# Residue swaps in a nanobody designed against glutathione peroxidase

Target, a eukaryotic glutathione peroxidase: MSAIAQLVEKTIAENVIAVFSKAYCPFCTRTKSLISTLPVKKEDVAILELDQMSNGSDIQDYLHKKTNQRSVPNVFVKQQHIGGNDDFHAAHSAGKIQKLLE

Starting nanobody, numbered sequentially along the chain: DVQLVESGGGLVQAGGSLRLSCAASGFTSGKTADYWGRQAPGKGREWVSGILGDGSFTAYASSVKGRFTISRDNAKNTLYLQMNNLKPEDTALYYCARYTRDDDTDDDFVYWGQGTQVTVSS

All structures and binding effects described here are computed, not measured.

1. The binder bearing T32Y, in CDR1, is predicted to engage the target more tightly than the starting sequence does. Threonine and tyrosine both only graze target Phe27, so direct contacts do not explain the gain, although binder Asp106 picks up packing against target Arg70. This variant becomes the parent sequence, the base for further swaps.

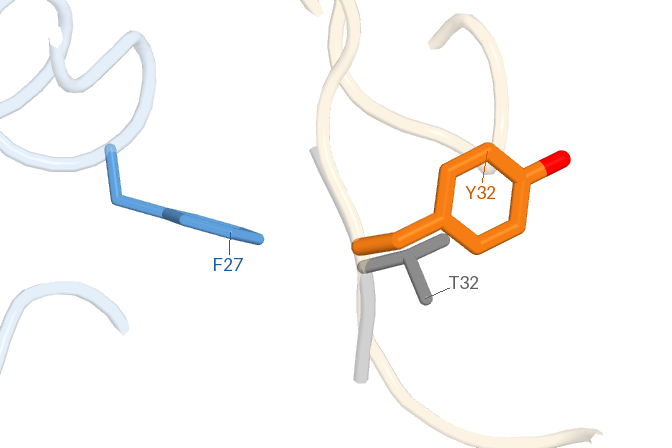
T32Y beside target Phe27, with the old side chain gray, the new one orange and the target blue. These views use one predicted model apiece and draw its polar contacts as dashes; a bond that most other predictions lack is treated as absent in the text.

2. Predicted affinity after V110D, in CDR3, stands about level with that of the parent sequence. Valine rests against target Tyr24, whereas aspartate finds no lasting partner, and binder Asp106 loses some contacts with target Arg70 and Ser71. The valine contact appears dispensable, but the swap is not kept.

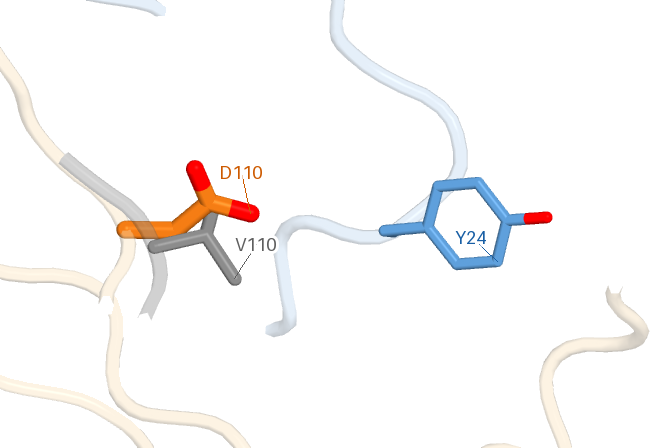
V110D beside target Tyr24.

3. For G50R, in CDR2, the computed verdict is a loss. Glycine only brushes target Pro26, while arginine packs against target Pro26 and Thr29 and hydrogen-bonds to Thr29 and the Ala23 backbone. However, binder Tyr35 and Trp47 lose their packing against target Pro26 and Tyr24, respectively, suggesting that the long side chain displaces more useful aromatic contacts. Gly50 stays.

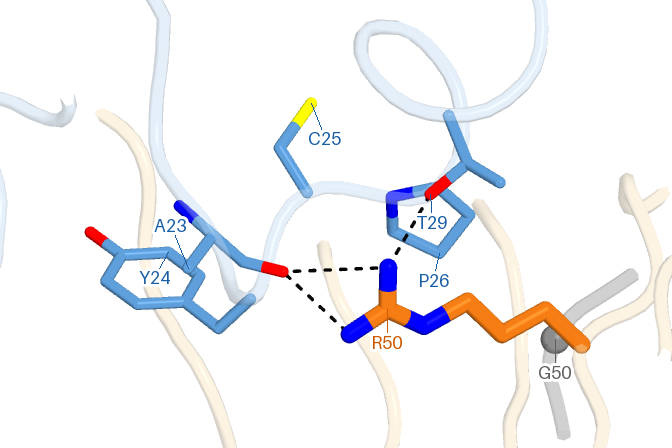
G50R with target Ala23, Tyr24, Cys25, Pro26 and Thr29.

4. With F57Y, in CDR2, the binder is expected to hold the target about as tightly as the parent sequence does. Both rings lie against helical target residues Thr29 and Arg30, though tyrosine gives up the contact with Ser33. The added hydroxyl brings no evident benefit, and Phe57 remains.

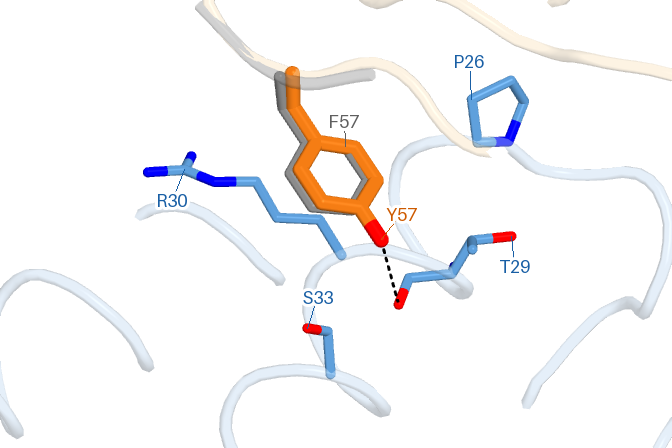
F57Y with target Pro26, Thr29, Arg30 and Ser33.

5. Modelled affinity after K31H, in CDR1, is roughly that of the parent sequence. Histidine preserves lysine's packing against target Phe27 but not its salt bridge to target Asp86, and binder Asp106 stops packing against target Arg70. The salt bridge therefore seems to contribute little. Lys31 is retained.

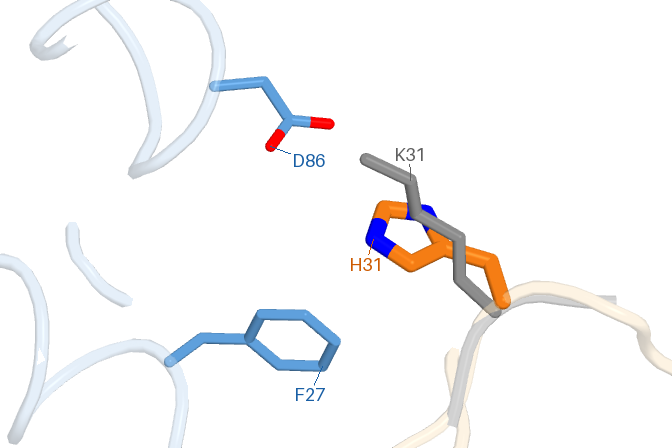
K31H with target Phe27 and Asp86.

6. For D34V, in CDR1, the predicted verdict is a large loss. Aspartate only skims target Pro26, and valine makes no stable contact. Despite some new contacts elsewhere, the Lys31 salt bridge breaks, and binder Tyr35 and Trp47 lose the same packing as in trial 3. Asp34 may help position its neighbors in the binder, and it stays.

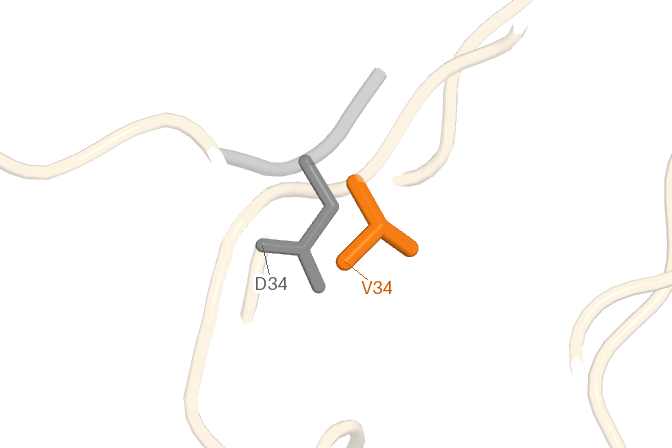
D34V, with no target residue near enough to be drawn.

7. The binder bearing A59Q, in CDR2, is predicted to engage the target far less tightly than the parent sequence does. Glutamine packs against target Thr29, which alanine scarcely reaches, while binder Asp106 loses its packing against target Arg70. That loss also accompanies neutral swaps, so the contacts leave the large drop unexplained. The swap is discarded.

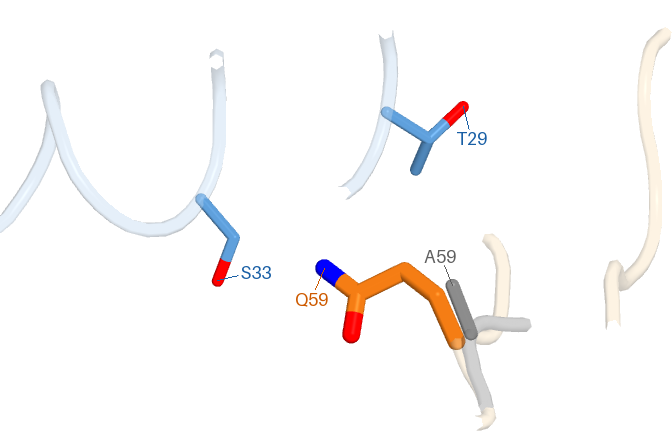
A59Q with target Thr29 and Ser33.

8. Computed affinity after F57D falls far below that of the parent sequence. Phenylalanine covers target Thr29, Arg30 and Ser33, whereas the aspartate variant cannot be placed reliably on the target. Since tyrosine is tolerated, this helix probably needs a broad ring against it more than a negative charge near Arg30. Phe57 stays.

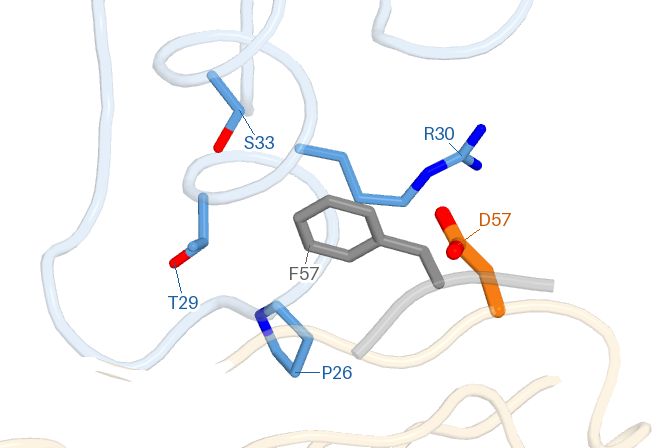
F57D with target Pro26, Thr29, Arg30 and Ser33.

9. For A33L, in CDR1, the modelled verdict is a large loss. The alanine methyl group sits against target Pro26 and Phe27, and with leucine no dependable binding arrangement emerges. The likely cause is too little room for a larger side chain beside these rings. Ala33 is kept.

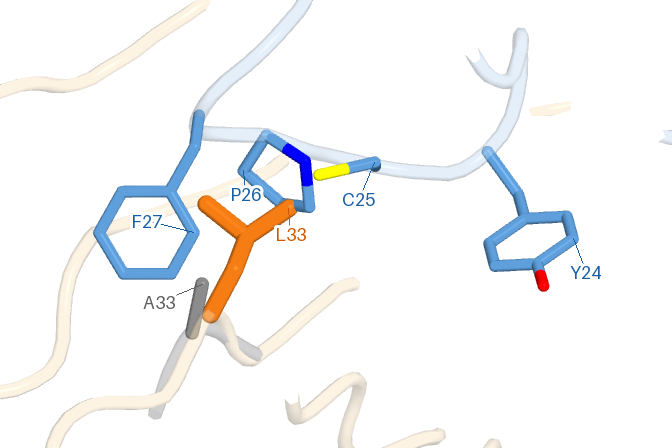
A33L laid onto the earlier design's pose, with target Tyr24, Cys25, Pro26 and Phe27.

10. The binder bearing Y99I, in CDR3, is predicted to engage the target more tightly than the parent sequence does. Isoleucine keeps the packing against target Tyr24 and Cys25 but no longer reaches Phe27. Binder Asp108 gains a hydrogen bond to the target Val72 backbone, while binder Asp106 sheds some contacts with target Arg70 and Ser71. A compact hydrophobic side chain may fit this target loop better. Y99I joins the parent sequence.

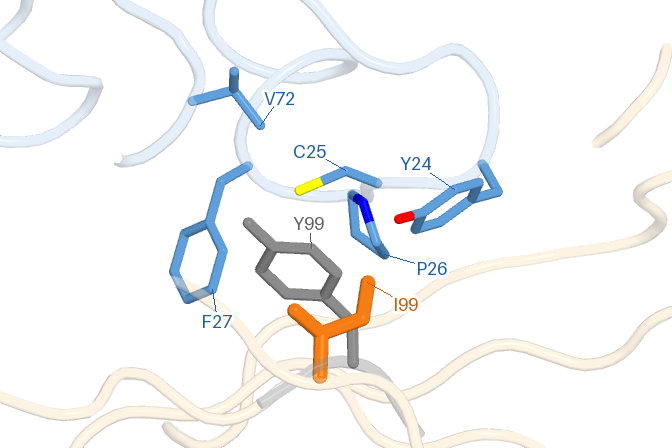
Y99I with target Tyr24, Cys25, Pro26, Phe27 and Val72.

11. Predicted affinity after Y32L stands below that of the parent sequence. Leucine, like tyrosine, hardly meets target Phe27. Binder Asp106 gains a hydrogen bond to the target Ser71 backbone but leaves target Gln69, and binder Asp108 loses its bond to target Val72. Tyrosine's advantage over both leucine and threonine may be indirect, perhaps through loop shape. Tyr32 remains.

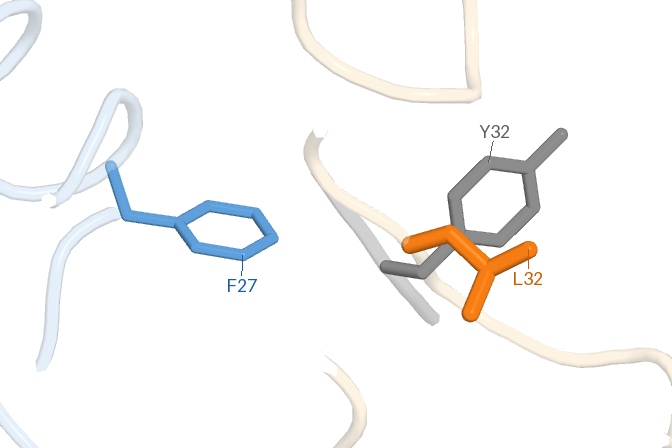
Y32L beside target Phe27.

12. For D106G, in CDR3, the computed verdict is a loss. Aspartate packs against target Gln69 and hydrogen-bonds to the Arg70 backbone and to Ser71, including a bond between the two main chains. Glycine keeps only a faint contact with Ser71, and binder Asp108 loses its bond to target Val72. Removing the carboxylate and adding flexibility probably loosens this polar network. Asp106 stays.

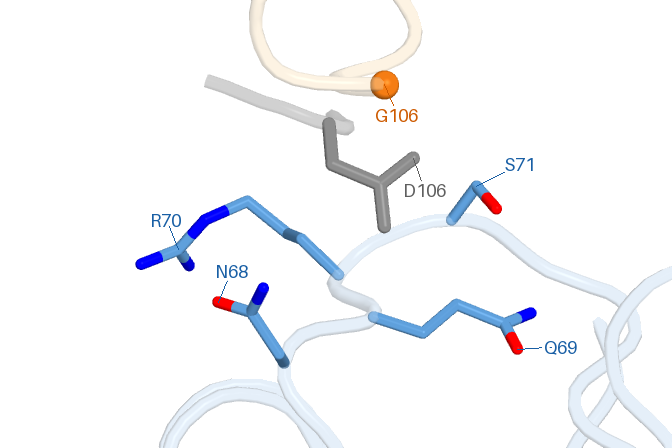
D106G with target Asn68, Gln69, Arg70 and Ser71.

13. With A33F, the binder is expected to hold the target far less tightly than the parent sequence does. Alanine's close fit against target Pro26 and Phe27 gives way to a complex that cannot be modelled with confidence. As with leucine, crowding is the probable cause, and the swap is dropped.

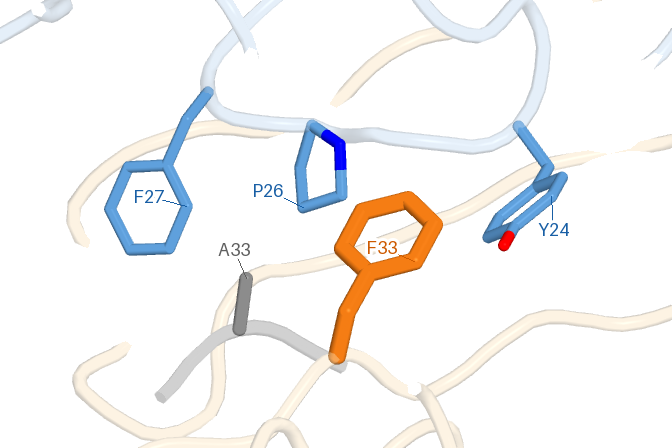
A33F with target Tyr24, Pro26 and Phe27.

14. Modelled affinity after R101I, in CDR3, stands far above that of the parent sequence. Arginine contacts target Ser71 and hydrogen-bonds to the Val72 backbone. Isoleucine keeps the former contact and trades the bond for packing against target Phe27. Binder Asp108 adds a salt bridge to target Lys22 and a hydrogen bond to target Gln60, while binder Asp106 loses one to the target Arg70 backbone. Nonpolar cover for the target's ring and a better placed Asp108 may both contribute. R101I joins the parent sequence.

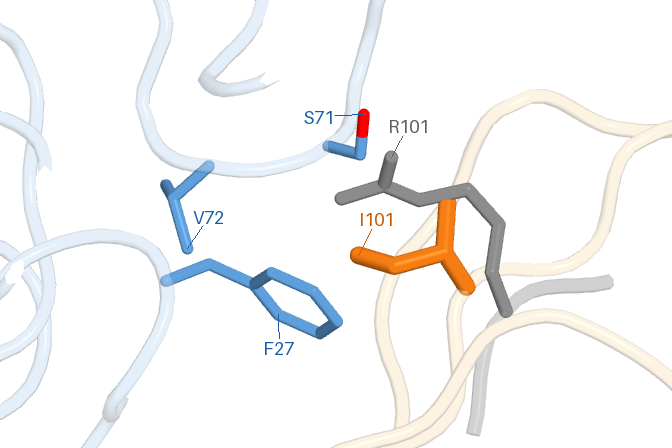
R101I with target Phe27, Ser71 and Val72.

15. For A33M, the predicted verdict is a large loss. Where alanine nestles against target Pro26 and Phe27, methionine yields no trustworthy bound structure. Even a flexible, unbranched side chain fares poorly, which points to size as the limit. Ala33 remains.

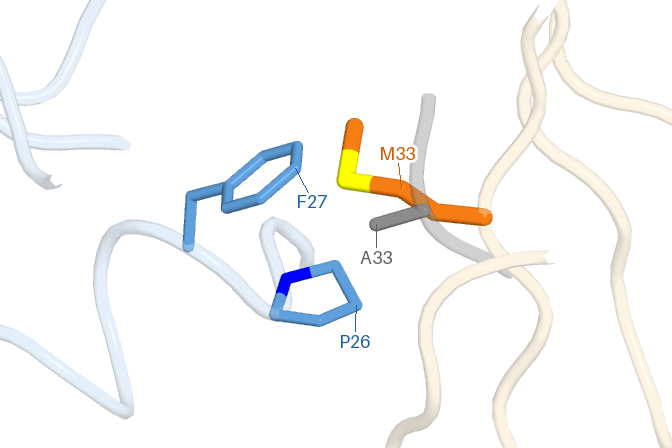
A33M with target Pro26 and Phe27.

16. The binder bearing S56Q, in CDR2, is predicted to engage the target about as tightly as the parent sequence does. Neither serine nor the longer glutamine makes a persistent target contact, so the position appears peripheral. The swap is not carried forward.

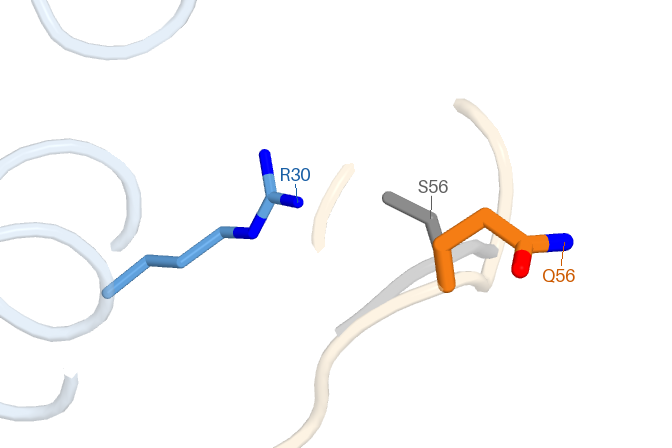
S56Q with target Arg30.

17. Computed affinity after L52V, in CDR2, is about level with that of the parent sequence. Valine packs against target Pro26 and Phe27 as leucine does, although binder Lys31 loses its packing against Phe27. A shorter aliphatic side chain seems sufficient but no better, and Leu52 stays.

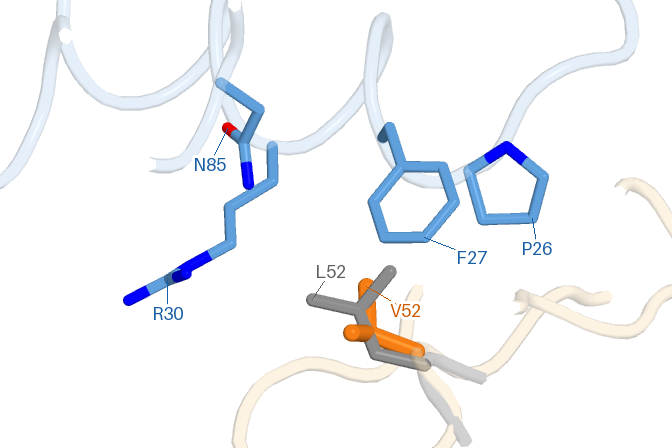
L52V with target Pro26, Phe27, Arg30 and Asn85.

18. For L52I, the modelled verdict is neutral. Isoleucine retains leucine's contacts with target Pro26 and Phe27 and adds one with Arg30, to no clear advantage. Hydrophobic character appears to matter more here than exact branching. The parent sequence is unchanged.

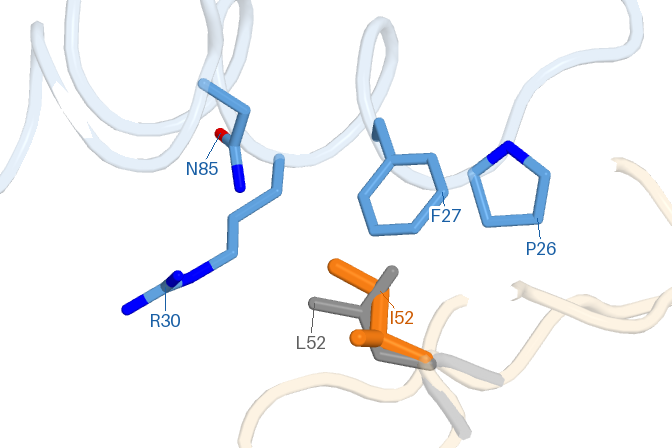
L52I with target Pro26, Phe27, Arg30 and Asn85.

The best design overall carries T32Y/Y99I/R101I, has a confidently modelled interface and is predicted to bind far better than the starting nanobody: DVQLVESGGGLVQAGGSLRLSCAASGFTSGKYADYWGRQAPGKGREWVSGILGDGSFTAYASSVKGRFTISRDNAKNTLYLQMNNLKPEDTALYYCARITIDDDTDDDFVYWGQGTQVTVSS

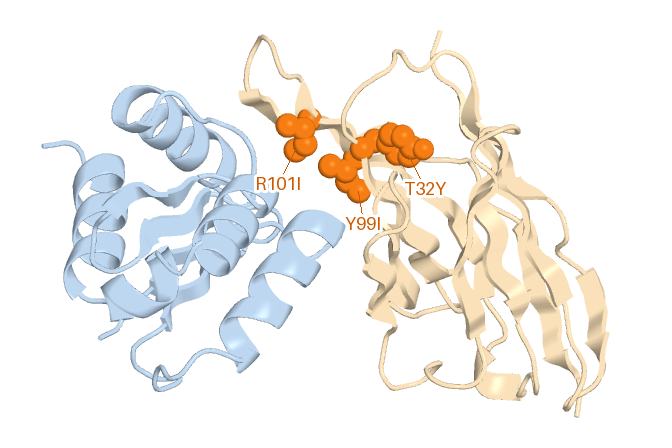
The final complex, with the target pale blue, the binder pale orange and the side chains that differ from the start as orange spheres.

Against this target, the predictions favor closely fitted hydrophobic cover for the stretch from Tyr24 to Phe27. Isoleucine suits binder positions 99 and especially 101, alongside the rings of binder Tyr35 and Trp47, while leucine, valine and isoleucine serve about equally at 52. Binder position 57 favors an aromatic ring against the target helix at Thr29 and Arg30, and position 32 favors tyrosine despite little direct contact.

The predictions also favor acidic CDR3 residues along the target loop from Gln69 to Val72. In the final model, binder Asp106 hydrogen-bonds to target Arg70 and Ser71, binder Asp107 forms a salt bridge with Arg70, and binder Asp108 engages target Lys22, Gln60 and Val72. Of these three aspartates, only Asp106 is tested by a swap.

The changes to avoid, according to the predictions, are all in the binder: bulky replacements for Ala33, arginine for Gly50, glutamine for Ala59, valine for Asp34, aspartate for Phe57 and glycine for Asp106.